The target is a carrier domain-containing protein from Actinomycetes, and the binder is a 93-residue minibinder.

Target sequence: MITVVSDEVVRTTTLDIIVDELELDIEPADVDVDADLIDVYGADSLGLIQVLARVNKQLSIRVPREQVVDLRTVTLLVQRIIEIRDGKGADQ

Starting binder sequence: NDDDELYRFFQLILLDFYDPILELNNEIDKLEKAIERAERKLEESEDEEESEELEEEIEEYTEEKNELKRELREVYKEAREEIREQRRELRRR

Folding the sequences together gives this model.
Amino acid sequence: MITVVSDEVVRTTTLDIIVDELELDIEPADVDVDADLIDVYGADSLGLIQVLARVNKQLSIRVPREQVVDLRTVTLLVQRIIEIRDGKGADQ
Amino acid sequence: NDDDELYRFFQLILLDFYDPILELNNEIDKLEKAIERAERKLEESEDEEESEELEEEIEEYTEEKNELKRELREVYKEAREEIREQRRELRRR
Repeated sequence: MITVVSDEVVRTTTLDIIVDELELDIEPADVDVDADLIDVYGADSLGLIQVLARVNKQLSIRVPREQVVDLRTVTLLVQRIIEIRDGKGADQ
Repeated sequence: NDDDELYRFFQLILLDFYDPILELNNEIDKLEKAIERAERKLEESEDEEESEELEEEIEEYTEEKNELKRELREVYKEAREEIREQRRELRRR
């Protein structure tokens, strides 16, 4: 039996990483998951790369480079990670 | 428009640096795991010759890991400089 990372673990892990890497001074539960990470939370390209690098290390999910450009909210990022976990976003 | 162009500049930087950073992190992680395995064998070893060989192996892996960490720092430095230059270009407008 192989344990698959649950949607909730993806969500909570990603939120924790975002708060930590972007140095947000709020609790993960207080993050507006639909706010633009660049405009509202001040993410730059390196911050987003560092978030995704930690997601890759902790969840074994790699978001393909060409798909990152549209993932500007926590909601979009988490949805994409779940799709890749399920084998939908990794195929061309 | 300027907002679209600003967003495109940030995305281009992300695309240039994303894969190299993830590859370096992956190689560093592989070396860290190899070091952990060698350290476990060293702890269990009762043969002096085997212990010396494991210590040399650990030192070699550690040197390789440190080289990759230096490369990663240089990639981050390059990326930060590119971001700074692009922010200066956009502010000039």

Structures and outcomes alike are computed, not measured: the effect of each sequence change is inferred from how a structure prediction model scores the interface.

## Candidate 1: Y18F

The substitution Y18F, on the binder's first helix, brings a predicted loss, so the starting design remains the current lead. In the lead, Y18 lies against I49, L52, V63, R65 and V68 of the target, and its side chain hydrogen-bonds to the backbone of V63. F18 keeps the contacts with I49, L52, R65 and V68 but loses both the hydrogen bond and the contact with V63. Phenylalanine has the ring but no hydroxyl, so the missing hydrogen bond is the likely cause.

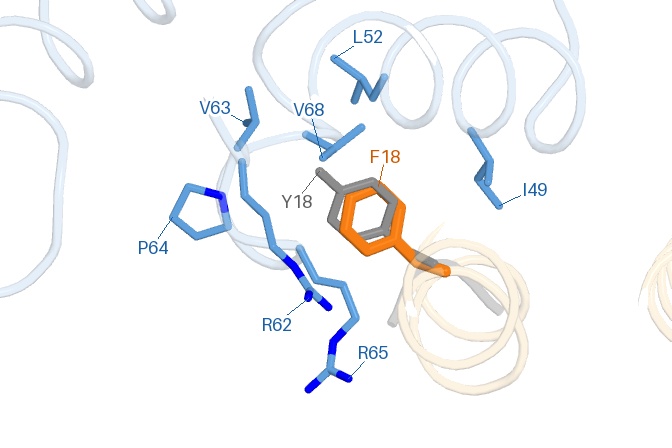
Close-up of Y18F, with the old side chain in gray, the new one in orange and target residues I49, L52, R62, V63, P64, R65 and V68 in blue. Only one of the repeated predictions is pictured each time, with dashes for its possible hydrogen bonds; the text goes by what most predictions agree on, which may be fewer bonds.

## Candidate 2: R87K

R87K, on the second helix, is predicted to leave binding about the same, and the current lead stays in place. The arginine only grazes D44 of the target, and the lysine makes no lasting contact at all. Both side chains are positively charged, and an acidic neighbor such as D44 could in principle attract either. Here, though, there is little contact to lose, which probably explains the flat result.

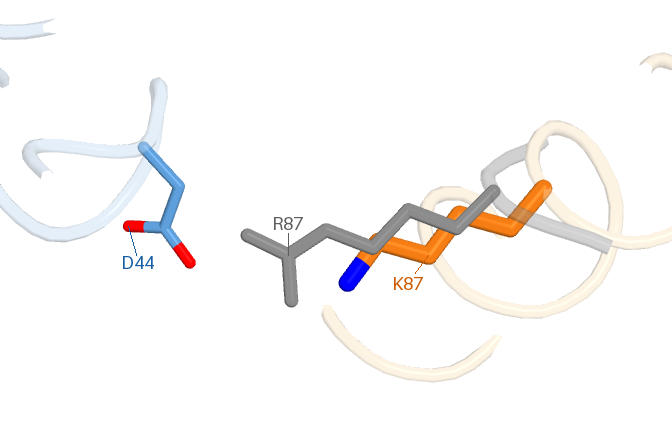
Close-up of R87K, with target residue D44.

## Candidate 3: E23D

E23D, on the first helix, is expected to be a stronger binder and becomes the current lead. E23 has no stable partner on the target, whereas D23 forms a salt bridge with the target's R62. Elsewhere, the binder's Y7 gains a hydrogen bond to R72. The charge is the same before and after, so the gain plausibly comes from the shorter acid being better placed to pair with R62.

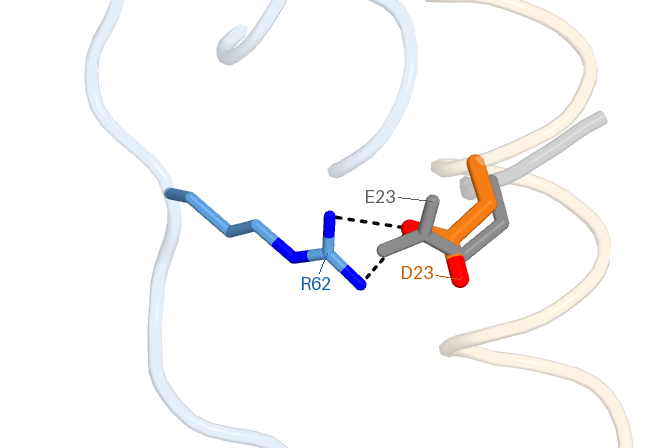
Close-up of E23D, with target residue R62.

## Candidate 4: L22D

L22D, right beside the new aspartate, is predicted to destabilize the complex severely, and the lead is unchanged. L22 sits against A53, N56 and R62 of the target. With D22, the model no longer places the binder with confidence, so there are no dependable new contacts to read. A likely reason is that a charged side chain is a poor replacement for a greasy one in a packed spot, even with an arginine nearby.

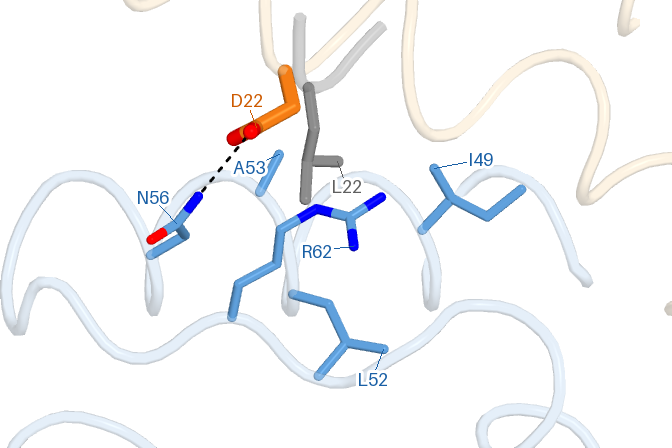
Close-up of L22D, with target residues I49, L52, A53, N56 and R62.

## Candidate 5: D19E

D19E, also on the first helix, is a predicted loss, and the lead carries on without it. D19 makes salt bridges with both R62 and R65 of the target. E19 still touches R65 but makes neither salt bridge. There is some compensation: the binder's D16 now pairs with R65, Q11 reaches S45 and L12 reaches V69. Y7, however, lets go of R72. The charge is conserved, so the extra length of glutamate seems to suit this position less well.

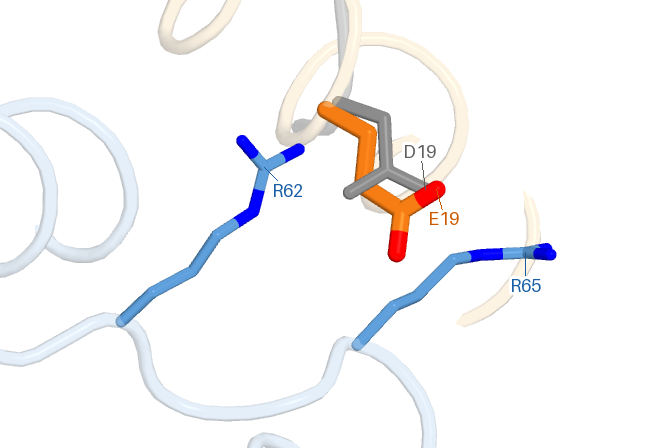
Close-up of D19E, with target residues R62 and R65.

## Candidate 6: D23L

D23L replaces the aspartate that the lead now carries at position 23, and it is expected to be a weaker binder. The lead keeps D23. The salt bridge with R62 disappears, and L23 finds no stable partner of its own. Around it, Y7 and F10 pick up contacts with V69 and L14 reaches R65, while Y7 loses R72 and L15 loses R65. Leucine cannot pair with a positive charge, which is the simplest explanation for the loss.

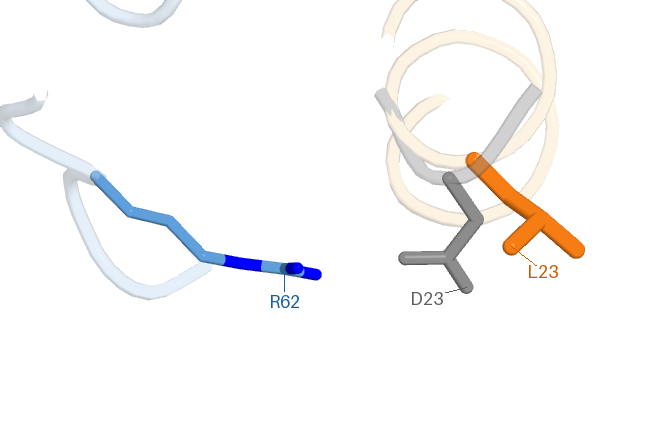
Close-up of D23L, with target residue R62.

## Candidate 7: E32K

For E32K, further along the first helix, the prediction shows essentially no change, so the lead stands. E32 makes only faint contact with the target's K57, and K32 puts a second positive charge near that lysine. Y7 also swaps its hydrogen bond to R72 for a contact with V69. Like charges repel, so a penalty might be expected, but none appears; perhaps the two lysines interact too weakly to matter.

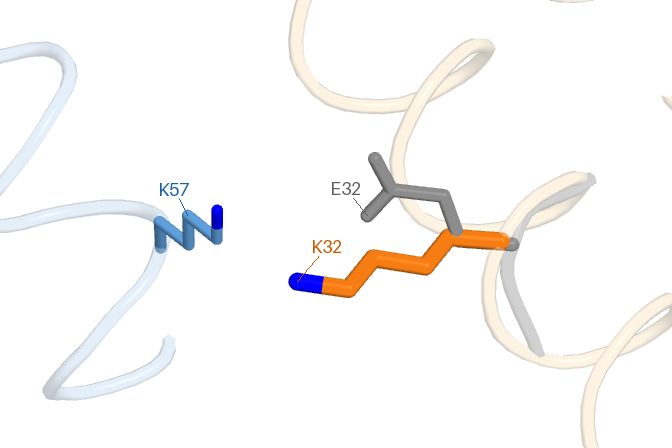
Close-up of E32K, with target residue K57.

## Candidate 8: L15N

L15N, on the first helix, is predicted to stabilize the complex, and it joins E23D in the current lead. L15 rests against R65 of the target, and N15 hydrogen-bonds to that same arginine. Leucine can offer R65 only nonpolar contact, while asparagine can meet its polar, charged group with a polar one. That is probably where the gain comes from.

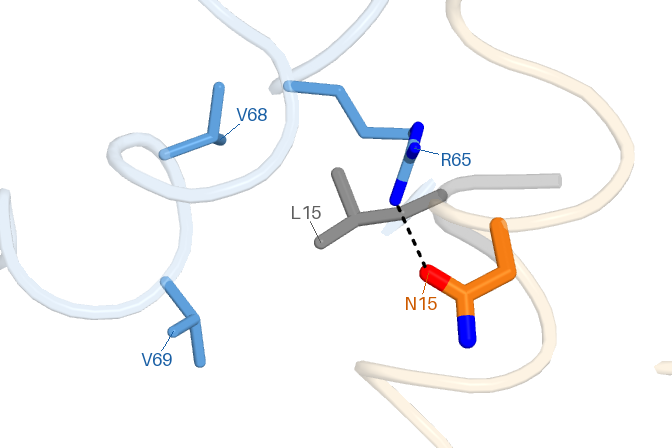
Close-up of L15N, with target residues R65, V68 and V69.

## Candidate 9: D23Q and D29W

D23Q and D29W, tried together, add up to a predicted loss, and neither enters the lead. Q23 gives up the salt bridge with R62 and makes no stable contact in its place. W29 lies against K57, which D29 scarcely reaches. The pair cannot be separated here, but the earlier D23L also loses the R62 salt bridge and is also predicted to be weaker. The new tryptophan contact, at any rate, does not rescue the combination.

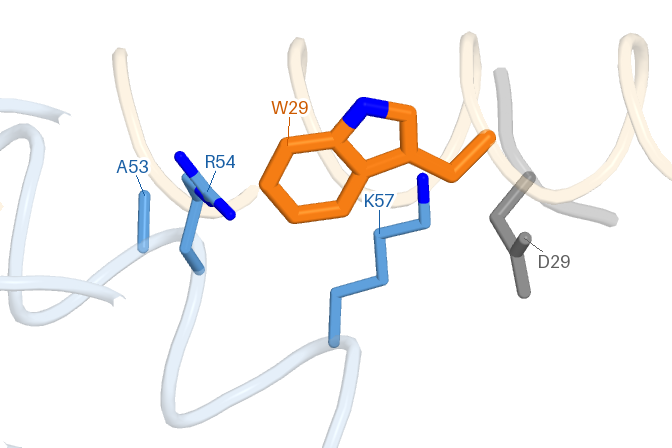
Close-up of D29W, with target residues A53, R54 and K57.

## Candidate 10: N26E

N26E, on the first helix, is predicted to bind about as well as the current lead, which is kept. N26 hydrogen-bonds to N56 of the target. E26 keeps that bond, touches N56 and R62, and adds a salt bridge with R62, while D19 gains contact with R65. On paper this is a richer set of contacts, yet no gain is predicted. One possibility is that R62, already paired with D19 and D23, has little to gain from another acid.

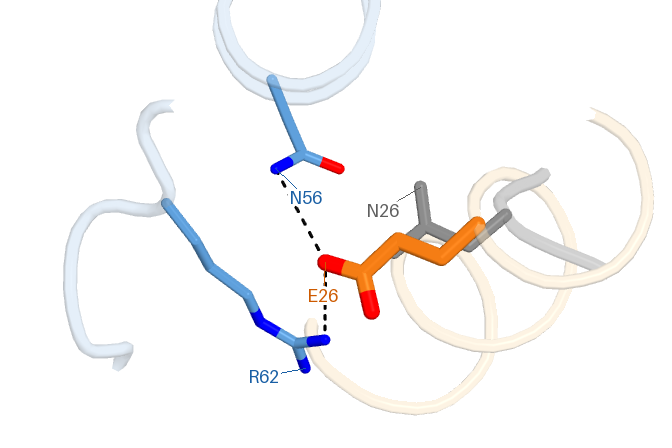
Close-up of N26E, with target residues N56 and R62.

## Candidate 11: Y18W and N25V

Y18W and N25V, made together, are predicted to destabilize the complex severely, and the lead keeps Y18 and N25. Y18 has its broad set of target contacts and its hydrogen bond to the backbone of V63, whereas N25 only brushes A53. With both substitutions in place, the model has no trustworthy placement for the binder, so the new contacts cannot be read. Tryptophan is bulkier than tyrosine and may not fit, but the pair does not show which substitution does the damage.

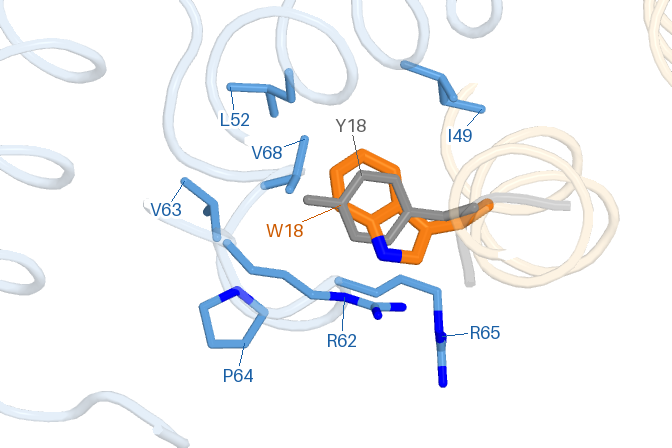
Close-up of Y18W, with target residues I49, L52, R62, V63, P64, R65 and V68.

## Candidate 12: R80S

R80S, on the second helix, makes no real difference in the prediction, and the lead is retained. R80 lies against L46 of the target, and the much smaller S80 hardly reaches it. Most of this contact can go at no predicted cost, which suggests that an arginine against a leucine contributes little here.

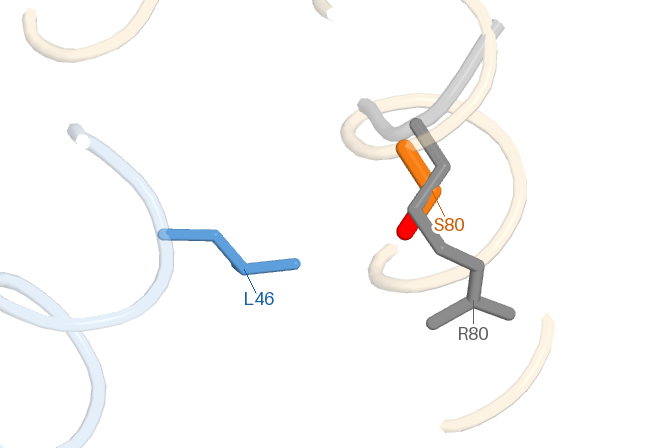
Close-up of R80S, with target residue L46.

## Candidate 13: Y76W

Y76W, on the second helix, is expected to be a weaker binder, so the lead holds on to its tyrosine. Y76 and W76 both sit against L46 and Q50 of the target. Q11 even gains contact with V69, and D19 with R65. The contacts do not explain this loss. Tryptophan's greater bulk may fit less comfortably, but that is only a guess.

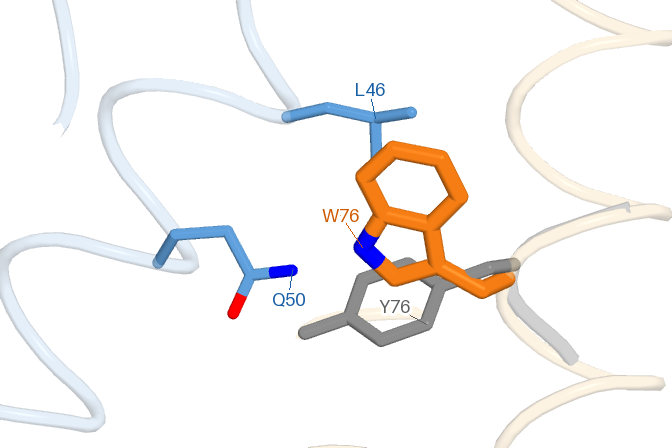
Close-up of Y76W, with target residues L46 and Q50.

## Candidate 14: L6A and L14F

L6A and L14F, both on the first helix, together give a predicted gain and enter the current lead. Position 6 has no stable target contact before or after. L14 touches I49, V68 and V69; F14 gives up V69 but reaches L48, I49, L52, R65 and V68. Y7 gains a side-chain hydrogen bond to the backbone of V69, F10 a hydrogen bond from its own backbone to S45, and N15 contact with R65, while Y18 loses V68. The larger aromatic ring offers more nonpolar surface, a plausible source of the gain, though the two substitutions are never tested apart.

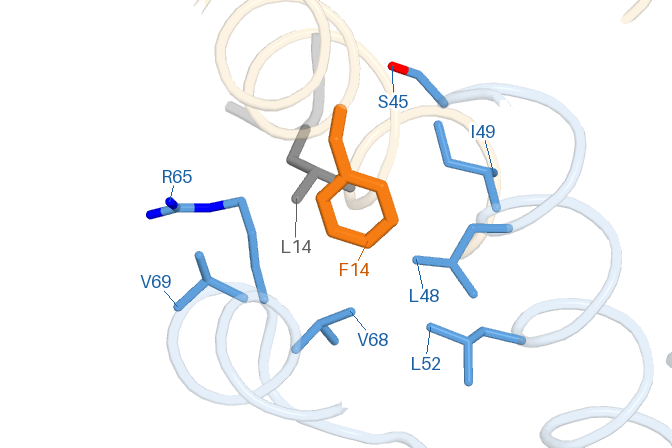
Close-up of L14F, with target residues S45, L48, I49, L52, R65, V68 and V69.

## Candidate 15: Y18V

Y18V is a predicted loss, and the lead keeps its tyrosine. In this lead, Y18 touches I49, L52, V63 and R65 and hydrogen-bonds to the backbone of V63. V18 keeps only I49 and R65, and nearby L22 loses N56. Valine is small and has no polar group, so it can neither fill the same space nor replace the hydrogen bond.

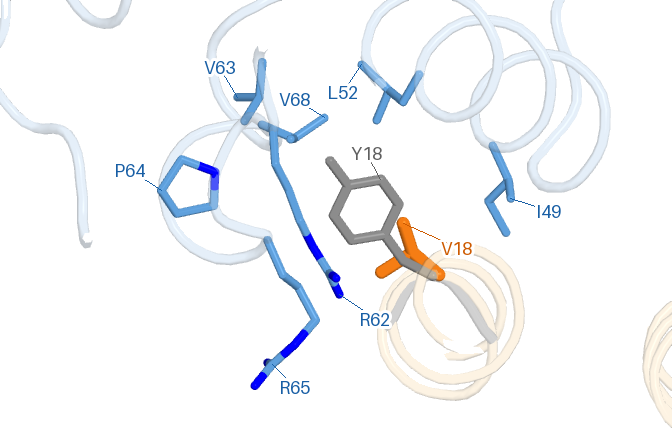
Close-up of Y18V, with target residues I49, L52, R62, V63, P64, R65 and V68.

## Candidate 16: D29N

D29N, on the first helix, is predicted to change next to nothing, and the lead stays as it is. D29 and N29 both make only slight contact with K57 of the target, although A79 on the second helix gains contact with L46. Removing a negative charge beside a lysine could cost something, but this pair is probably too loosely engaged for it to show.

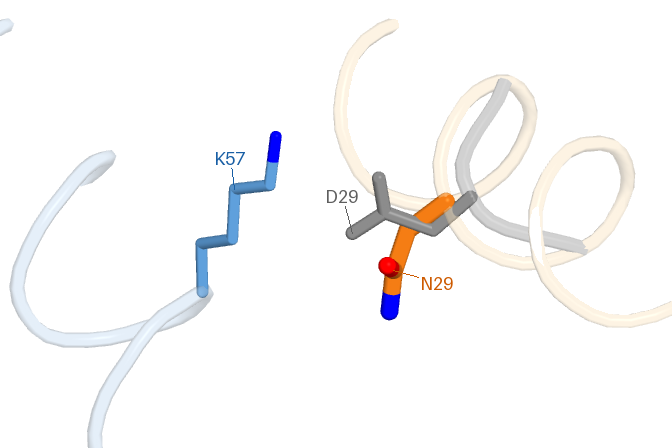
Close-up of D29N, with target residue K57.

## What this target wants from a binder

The overall best design is the lead carrying E23D, L15N, L6A and L14F, and it is predicted to be a far stronger binder than the starting design.

Final binder sequence: NDDDEAYRFFQLIFNDFYDPILDLNNEIDKLEKAIERAERKLEESEDEEESEELEEEIEEYTEEKNELKRELREVYKEAREEIREQRRELRRR

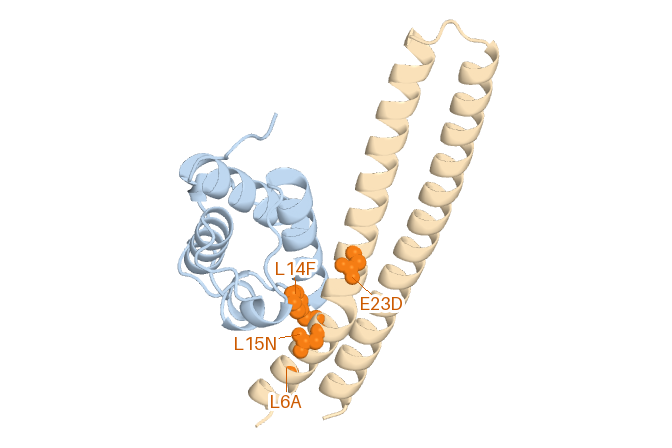
The whole final complex, with the target in pale blue, the binder in pale orange and the side chains that differ from the start as orange spheres.

The predictions favor a first helix that carries most of the interface, combining nonpolar packing with well-placed polar groups. Position 18 wants tyrosine, for its ring and its hydrogen bond to the backbone of V63: phenylalanine and valine are both predicted to be weaker, as is tryptophan when paired with N25V. Position 22 favors a greasy leucine, and a charge there should be avoided. Position 14 appears to welcome phenylalanine against I49, L52 and V68, though that gain is shared with L6A.

Facing the target's R62 and R65, aspartate is favored at positions 19 and 23, and asparagine at 15. Length matters as well as charge, since glutamate does less well at both 19 and 23. More acid is not automatically better, as N26E shows.

On the second helix, tyrosine at 76 is preferred over tryptophan, for reasons the contacts leave open. Positions 29, 32, 80 and 87 tolerate the single substitutions tried, so they look like poor places to seek large gains.